# Editing an antibody Fv against a TerB family protein

The target is a TerB family tellurite resistance protein from a Cytophagales bacterium, possibly a single domain of it.

Target sequence: MFELFESKKTKQIQKHLRNMVILGASDGQLQQTEKEILLKIGTRHGLKKSAIEKIMANPGHKHLPLGKNNEERFQQVYDMVEMTLSDGIAHETELHFCVEMAEKLGFQKSVVGLLIRKISLSIIEGTDKETIKKEVIALLPSFAL

Starting Fv: VH: EVKLEESGGGLVQPGGSMKLSCAASGFPFKKYKMDWVRQSPEKGLEWVAEIHSKSRNYAIHYAESVKGRFTVSRDDSKSSVYLQMNSLRAEDTGIYYCSGPLKEYWGQGTLVTVSA VL: QVVLTQSPGIMSASPGEKVTITCSASSSVSFIYWFQQKPGTSPKLWIYSTSFLASGVPARFRGSGSGTSYSLTISRMEAEDAATYYCQQDNYLPPTFGGGTKLEIK

This is the structural model for those sequences.
């Protein structure tokens, strides 16, 4: 059971990392600073450098669509933030990178920064995910697109 | 509610030592990096040190101006971060703040005065 | 280390005036922070990631810039905006602050 959870979590982490690579490369090649951030995020979650580099070389898809409804949009942003804050490391550079990736995904720049900060601070302050979801979804019609 | 409270400041002579404390509450302190920042009229705001969480092996970095003289530490069981200041100089005078995650949380500051 | 130079060091503005404070970096950074500080209080995060307002910051504030050139703008000065404003970079160790801009109300 423990090994099954690790395999499932590892695949989920790889999926989220792959999505960030696709977004970062959507307007050209990944910048060196973006590659460094993706390596940091991936290795922090236990991925080998070679696996991360393989994902960056061949992410599979060319585009990722913005979620079709508020539930999906919340989940997209929450996953980015949670992966960045996983293990309790609050890296402002990495959260700024999340803002850039969400913008490339289709969020309004001025709006998504506020959402990412609200999610980040709520997680830090110990607010449960369902409460965060309710509060953020109530704001999403005002902030998306 | 997140709260950071510095203590331990006061008057000290050059060459002396002092230990500052910062007590944290309202968030899972052990998961997050903590910083010390100081402020003086002459130099304004100046970052002093950072100490990372256990997941980053408690990695520590110092401003060059304090390296070798100051030691930052943390006690996760007490939700506290500390700054041991040795070989104090007049230019170390200032208000010392502890700062929490994402630059959102600051204590009220504690005054350190280094004067003959 | 990245040196941040703020300009002006001190300025006054009348109510309703547009205010612009600049922050120039000695080498390129990805984004900056702005802090507001009033006498006797700790710094408050005001703008993060160059352009996003912190919680409770009035909409008349705007942050902008890239590379080595950044600014904080107040579209219409109000008395409560009188404070000292600091920019900060934390993209490279050591994190560094600008020298501050003291904004006074006329």

Numbering runs sequentially along each chain. Antibody residues carry VH or VL, and unprefixed residues belong to the target. All structures and binding effects here are computed, not measured.

The site is largely helical. One helix presents Glu92, Thr93, Leu95, His96 and Val99, and another runs from Gly113 through Arg117 and Leu121 to Ile124 and Glu125. The loop from Asp87 to Ala90 borders them. Each trial is compared with the reference, the best design so far, beginning with the starting Fv.

## Trial 1: VH Y32V, VH H52L and VL F31R

Once VH Y32V, VH H52L and VL F31R are in the sequence, predicted affinity is far lower. In the reference, VH Tyr32 rests against Gly88 and Ile124, VL Phe31 lies over Glu92, Thr93 and His96, and VH His52 has no stable contact. The variant cannot be placed reliably. Losing aromatic packing may matter, but no single edit can be blamed.

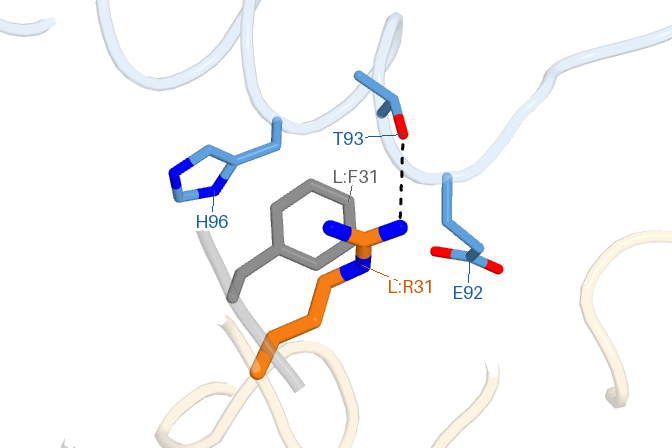
VL F31R near Glu92, Thr93 and His96, with the old side chain gray, the new one orange and target residues blue. Only one of the repeated predictions is pictured each time, with dashes for its possible hydrogen bonds; the discussion ignores those that don't recur across predictions.

## Trial 2: VL Y48F

VL Y48F appears to boost predicted binding. This framework tyrosine hydrogen-bonds to the Gly113 backbone and leans on Arg117. Phenylalanine gives up the bond but packs against Gly113, Leu114 and Arg117, while VH Leu102 picks up Ser120. This stretch of helix seems to suit a nonpolar ring better than a hydroxyl. The variant becomes the reference.

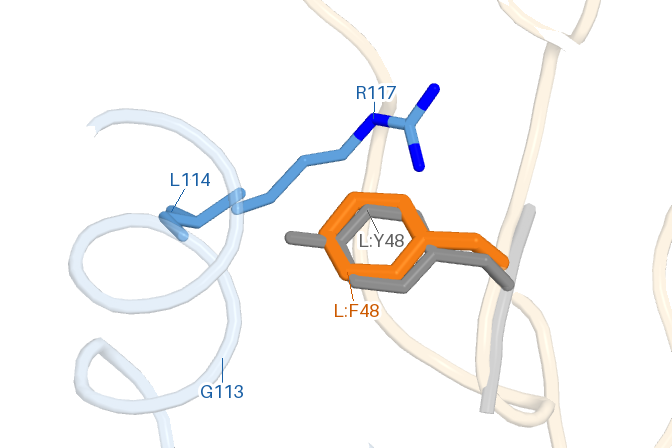
VL Y48F beside Gly113, Leu114 and Arg117.

## Trial 3: VH K103S

VH K103S greatly weakens modelled binding. The CDR-H3 lysine lies against Glu92, a natural partner for its positive charge. With serine, no dependable binding geometry emerges, so the cause remains unclear.

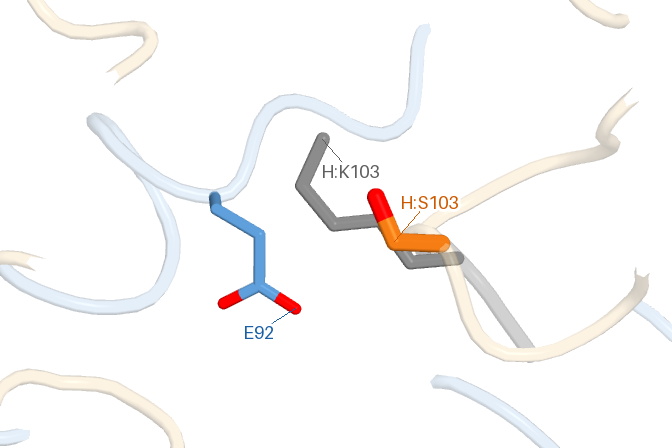
VH K103S near Glu92.

## Trial 4: VH S53N, VH L102E and VL S49Q

With VH S53N, VH L102E and VL S49Q together, binding is expected to fall far below the reference. VH Ser53 only grazes Gly88, and VL Ser49 hydrogen-bonds to His96. VH Leu102 nestles among Glu92, Leu95, Ser120, Leu121 and Ile124, with backbone hydrogen bonds to Glu92 and Arg117. The variant's position is uncertain. A carboxylate in that largely hydrophobic pocket is a plausible cost, though the edits are not separated.

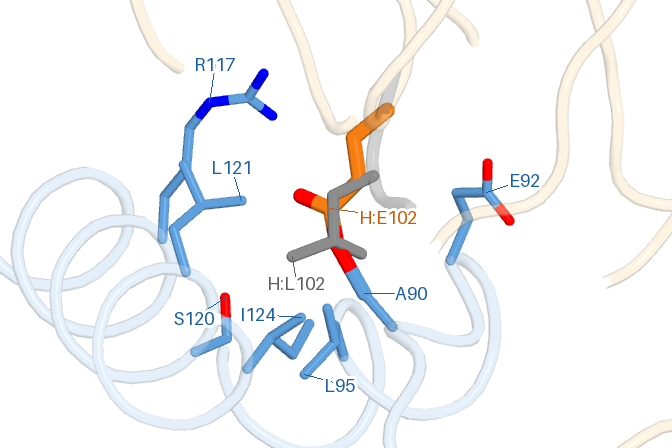
VH L102E among Ala90, Glu92, Leu95, Arg117, Ser120, Leu121 and Ile124.

## Trial 5: VH S55L

Once VH S55L is in place, predicted affinity is essentially unchanged. The CDR-H2 serine hydrogen-bonds to the Asp87 backbone, whereas leucine merely brushes Arg44. That bond apparently contributes little. The reference stays.

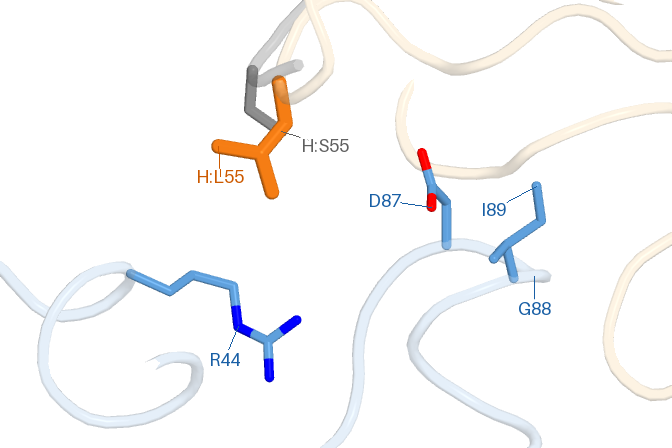
VH S55L near Arg44, Asp87, Gly88 and Ile89.

## Trial 6: VH K103N

VH K103N appears neutral for computed binding. Asparagine gives up lysine's contact with Glu92 and only skims Arg117, and VH Leu102 loses Ser120. A positive charge therefore seems dispensable here. The contacts do not explain why asparagine is tolerated when serine is not. The reference keeps lysine.

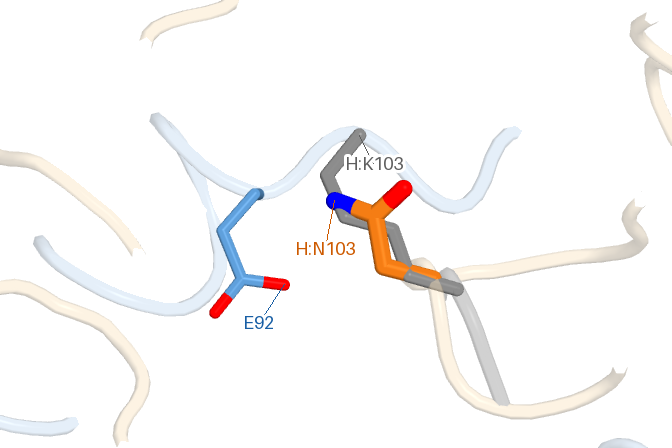
VH K103N near Glu92.

## Trial 7: VH L102V

VH L102V sharply weakens predicted binding. Valine retains the backbone hydrogen bond to Arg117 but loses the one to Glu92, along with leucine's packing in the pocket. VL Phe48 also loses Leu114. Valine is hydrophobic too, but probably too short to reach the pocket walls.

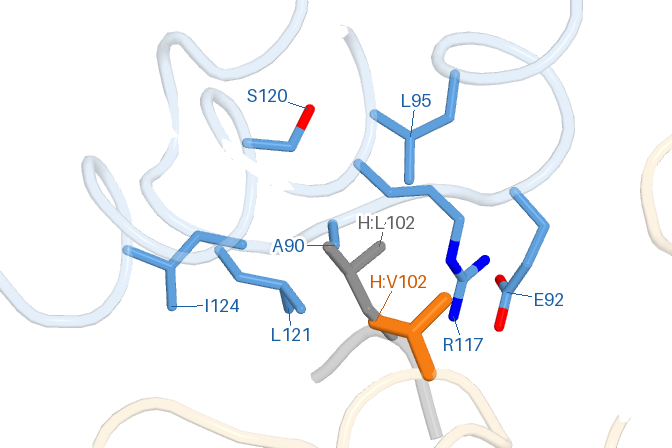
VH L102V among Ala90, Glu92, Leu95, Arg117, Ser120, Leu121 and Ile124.

## Trial 8: VH S55A

With VH S55A, binding is expected to stay about level with the reference. Alanine trades the hydrogen bond to the Asp87 backbone for simple packing on that residue. As with leucine, the hydroxyl seems unnecessary. The edit is not carried forward.

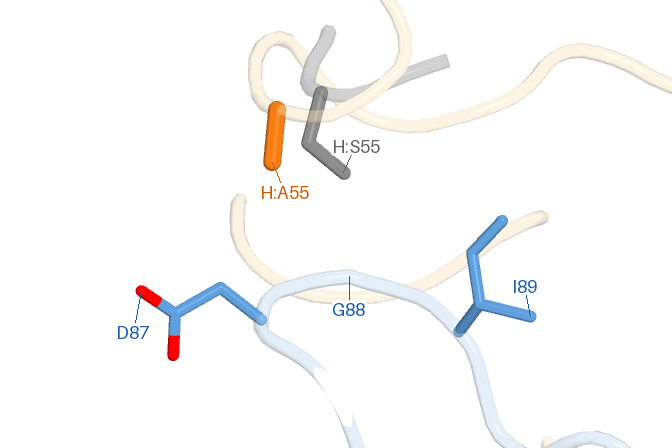
VH S55A beside Asp87, Gly88 and Ile89.

## Trial 9: VH Y32F

Once VH Y32F is introduced, predicted affinity is lower. Tyrosine packs on Ile124 in the reference, and phenylalanine touches both Ile124 and Gly88, so the contacts do not account for the decline. Removing a tyrosine hydroxyl, favorable at VL position 48, does not carry over to this site.

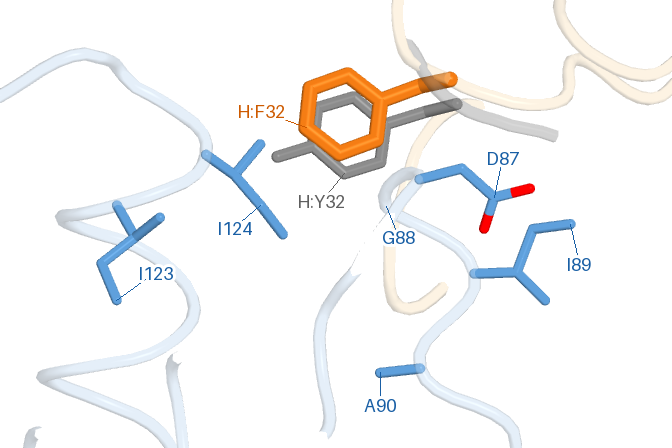
VH Y32F near the Asp87 to Ala90 loop, Ile123 and Ile124.

## Trial 10: VH Y105R

VH Y105R appears to compromise modelled binding severely. The tyrosine lies on Leu121 and Glu125 and hydrogen-bonds to the latter. Arginine could in principle pair with Glu125, yet the variant finds no convincing placement. Charge complementarity is probably a poor substitute for a ring that both packs and donates a hydrogen bond.

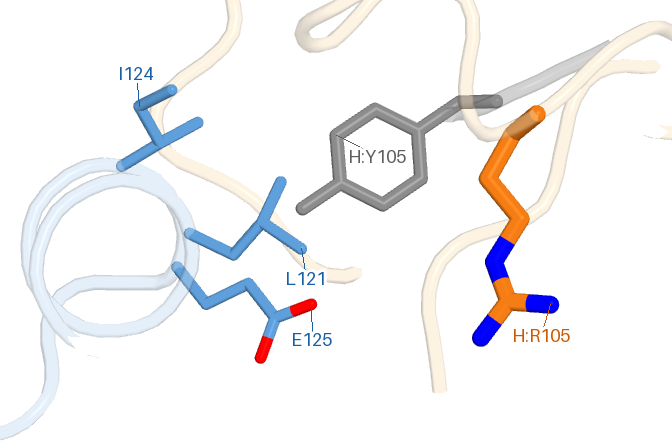
VH Y105R, laid onto the earlier design's pose, near Leu121, Ile124 and Glu125.

## Trial 11: VL D90S

VL D90S improves predicted binding. The CDR-L3 aspartate sits close to Glu92, putting negative charges side by side. Serine hydrogen-bonds to that glutamate instead, likely turning repulsion into attraction. Elsewhere, VL Phe52 gains Val111 and VH Leu102 loses Ser120. This variant is the new reference.

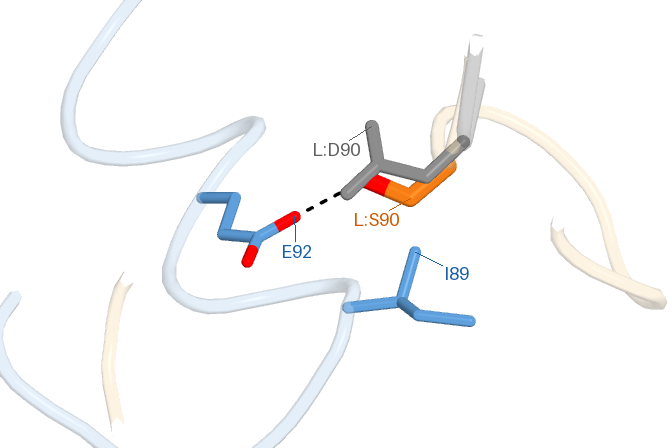
VL D90S near Ile89 and Glu92.

## Trial 12: VH L102Y

With VH L102Y, binding is expected to drop far below the reference. Leucine here packs against Leu95, Leu121 and Ile124, and its backbone bonds to Arg117. The tyrosine variant yields no trustworthy complex. Taken with valine, this suggests a pocket that selects for size and shape, with tyrosine too bulky.

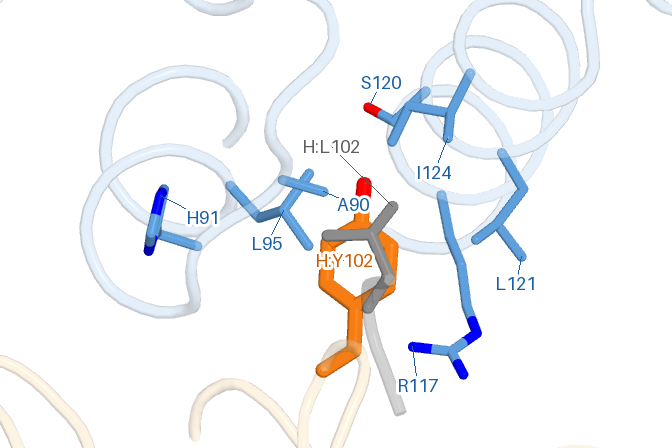
VH L102Y among Ala90, His91, Leu95, Arg117, Ser120, Leu121 and Ile124.

## Trial 13: VL N91G

Once VL N91G is in the sequence, computed affinity is lower. Asparagine and glycine both make only glancing contact with Thr93, although VL Phe52 loses Val111. The local contacts explain little, but glycine may make CDR-L3 more flexible.

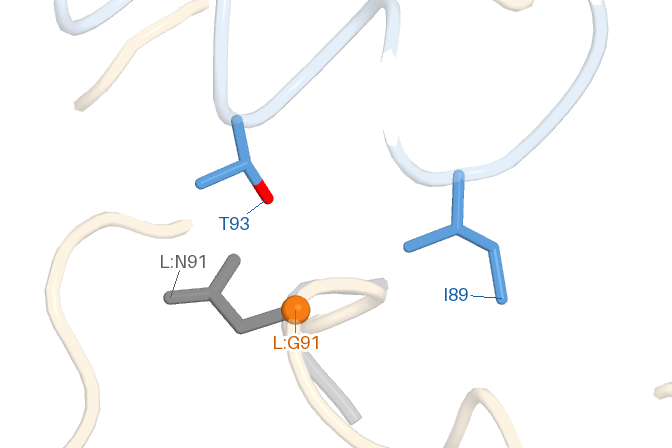
VL N91G near Ile89 and Thr93.

## Trial 14: VH P28L

VH P28L appears to strengthen predicted binding. The CDR-H1 proline scarcely reaches Ile124. Leucine packs on Ile124 and Gly126 and forms a backbone-to-backbone hydrogen bond with Ile124. VH Phe27 gains Glu125, while VL Phe52 loses Val111. Unlike proline, leucine has a backbone NH to donate, so both main chain and side chain may help at this helix end. The variant becomes the reference.

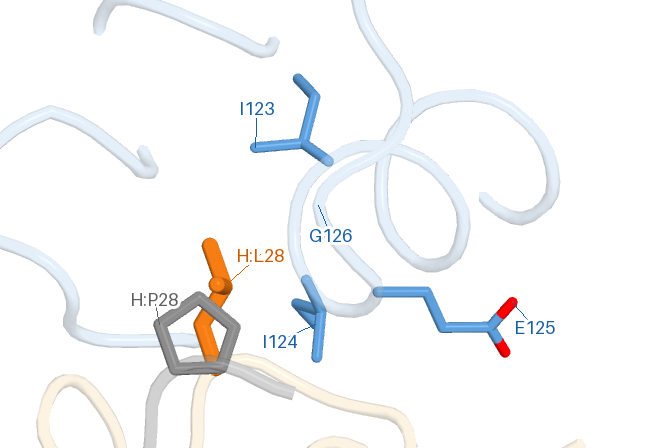
VH P28L beside Ile123, Ile124, Glu125 and Gly126.

## Trial 15: VH R56Q, VL S30K and VL F31L

Together, VH R56Q, VL S30K and VL F31L improve modelled binding. VH Gln56 packs on Ile89 as arginine did. VL Ser30 grazes His96, whereas lysine has no persistent contact. VL Leu31 keeps phenylalanine's packing on Thr93 and His96 but not Glu92. Hydrogen bonds from VL Tyr33 to Glu92 and VL Ser49 to His96 disappear. These changes do not explain the gain, and no edit can take individual credit. All three are kept.

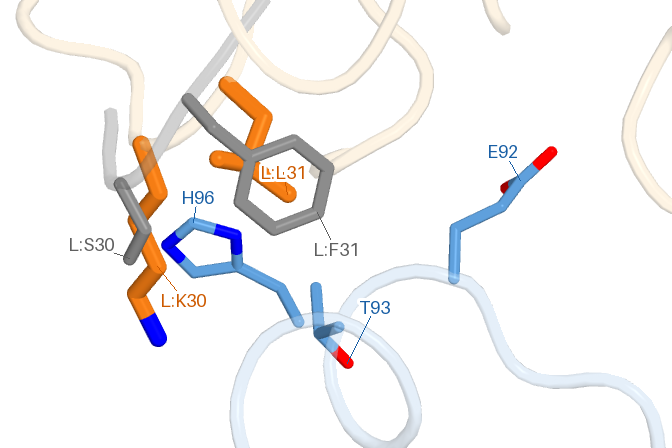
VL F31L and VL S30K near Glu92, Thr93 and His96.

## The final design

The best design overall carries VH P28L and R56Q with VL S30K, F31L, Y48F and D90S. It is predicted to bind far better than the starting Fv, and its interface is modelled with confidence.

Final Fv: VH: EVKLEESGGGLVQPGGSMKLSCAASGFLFKKYKMDWVRQSPEKGLEWVAEIHSKSQNYAIHYAESVKGRFTVSRDDSKSSVYLQMNSLRAEDTGIYYCSGPLKEYWGQGTLVTVSA VL: QVVLTQSPGIMSASPGEKVTITCSASSSVKLIYWFQQKPGTSPKLWIFSTSFLASGVPARFRGSGSGTSYSLTISRMEAEDAATYYCQQSNYLPPTFGGGTKLEIK

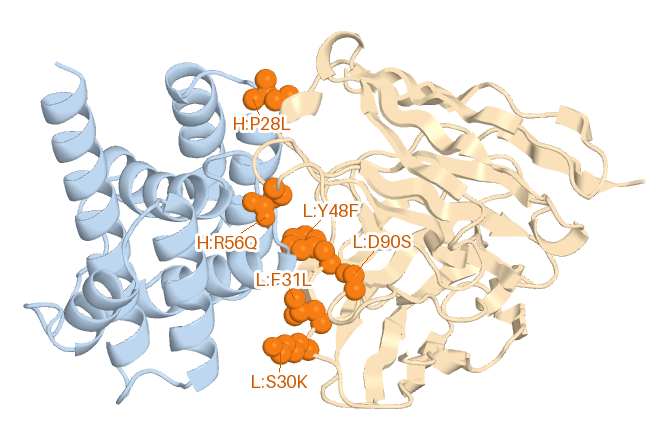
The final complex, with the target pale blue, the binder pale orange and side chains that differ from the start as orange spheres.

## What this target wants from a binder

The predictions favor an interface centered on CDR-H3. VH position 102 needs a leucine-sized hydrophobic side chain between Leu95, Leu121 and Ile124, and both valine and tyrosine fare much worse. VH Tyr105 supplies a ring for Leu121 and a hydrogen bond to Glu125. VH Glu104 forms a salt bridge with Arg117, though it is never varied.

Around this core, the models prefer leucine to proline at VH 28 and tyrosine at VH 32, both against Ile124. They favor phenylalanine at VL 48, over Gly113, Leu114 and Arg117, and a small neutral polar residue at VL 90, near Glu92. VH 55 tolerates serine, alanine or leucine, and VH 103 accepts lysine or asparagine.

The predictions argue against an acidic residue at VL 90, serine at VH 103, arginine at VH 105 and glycine at VL 91.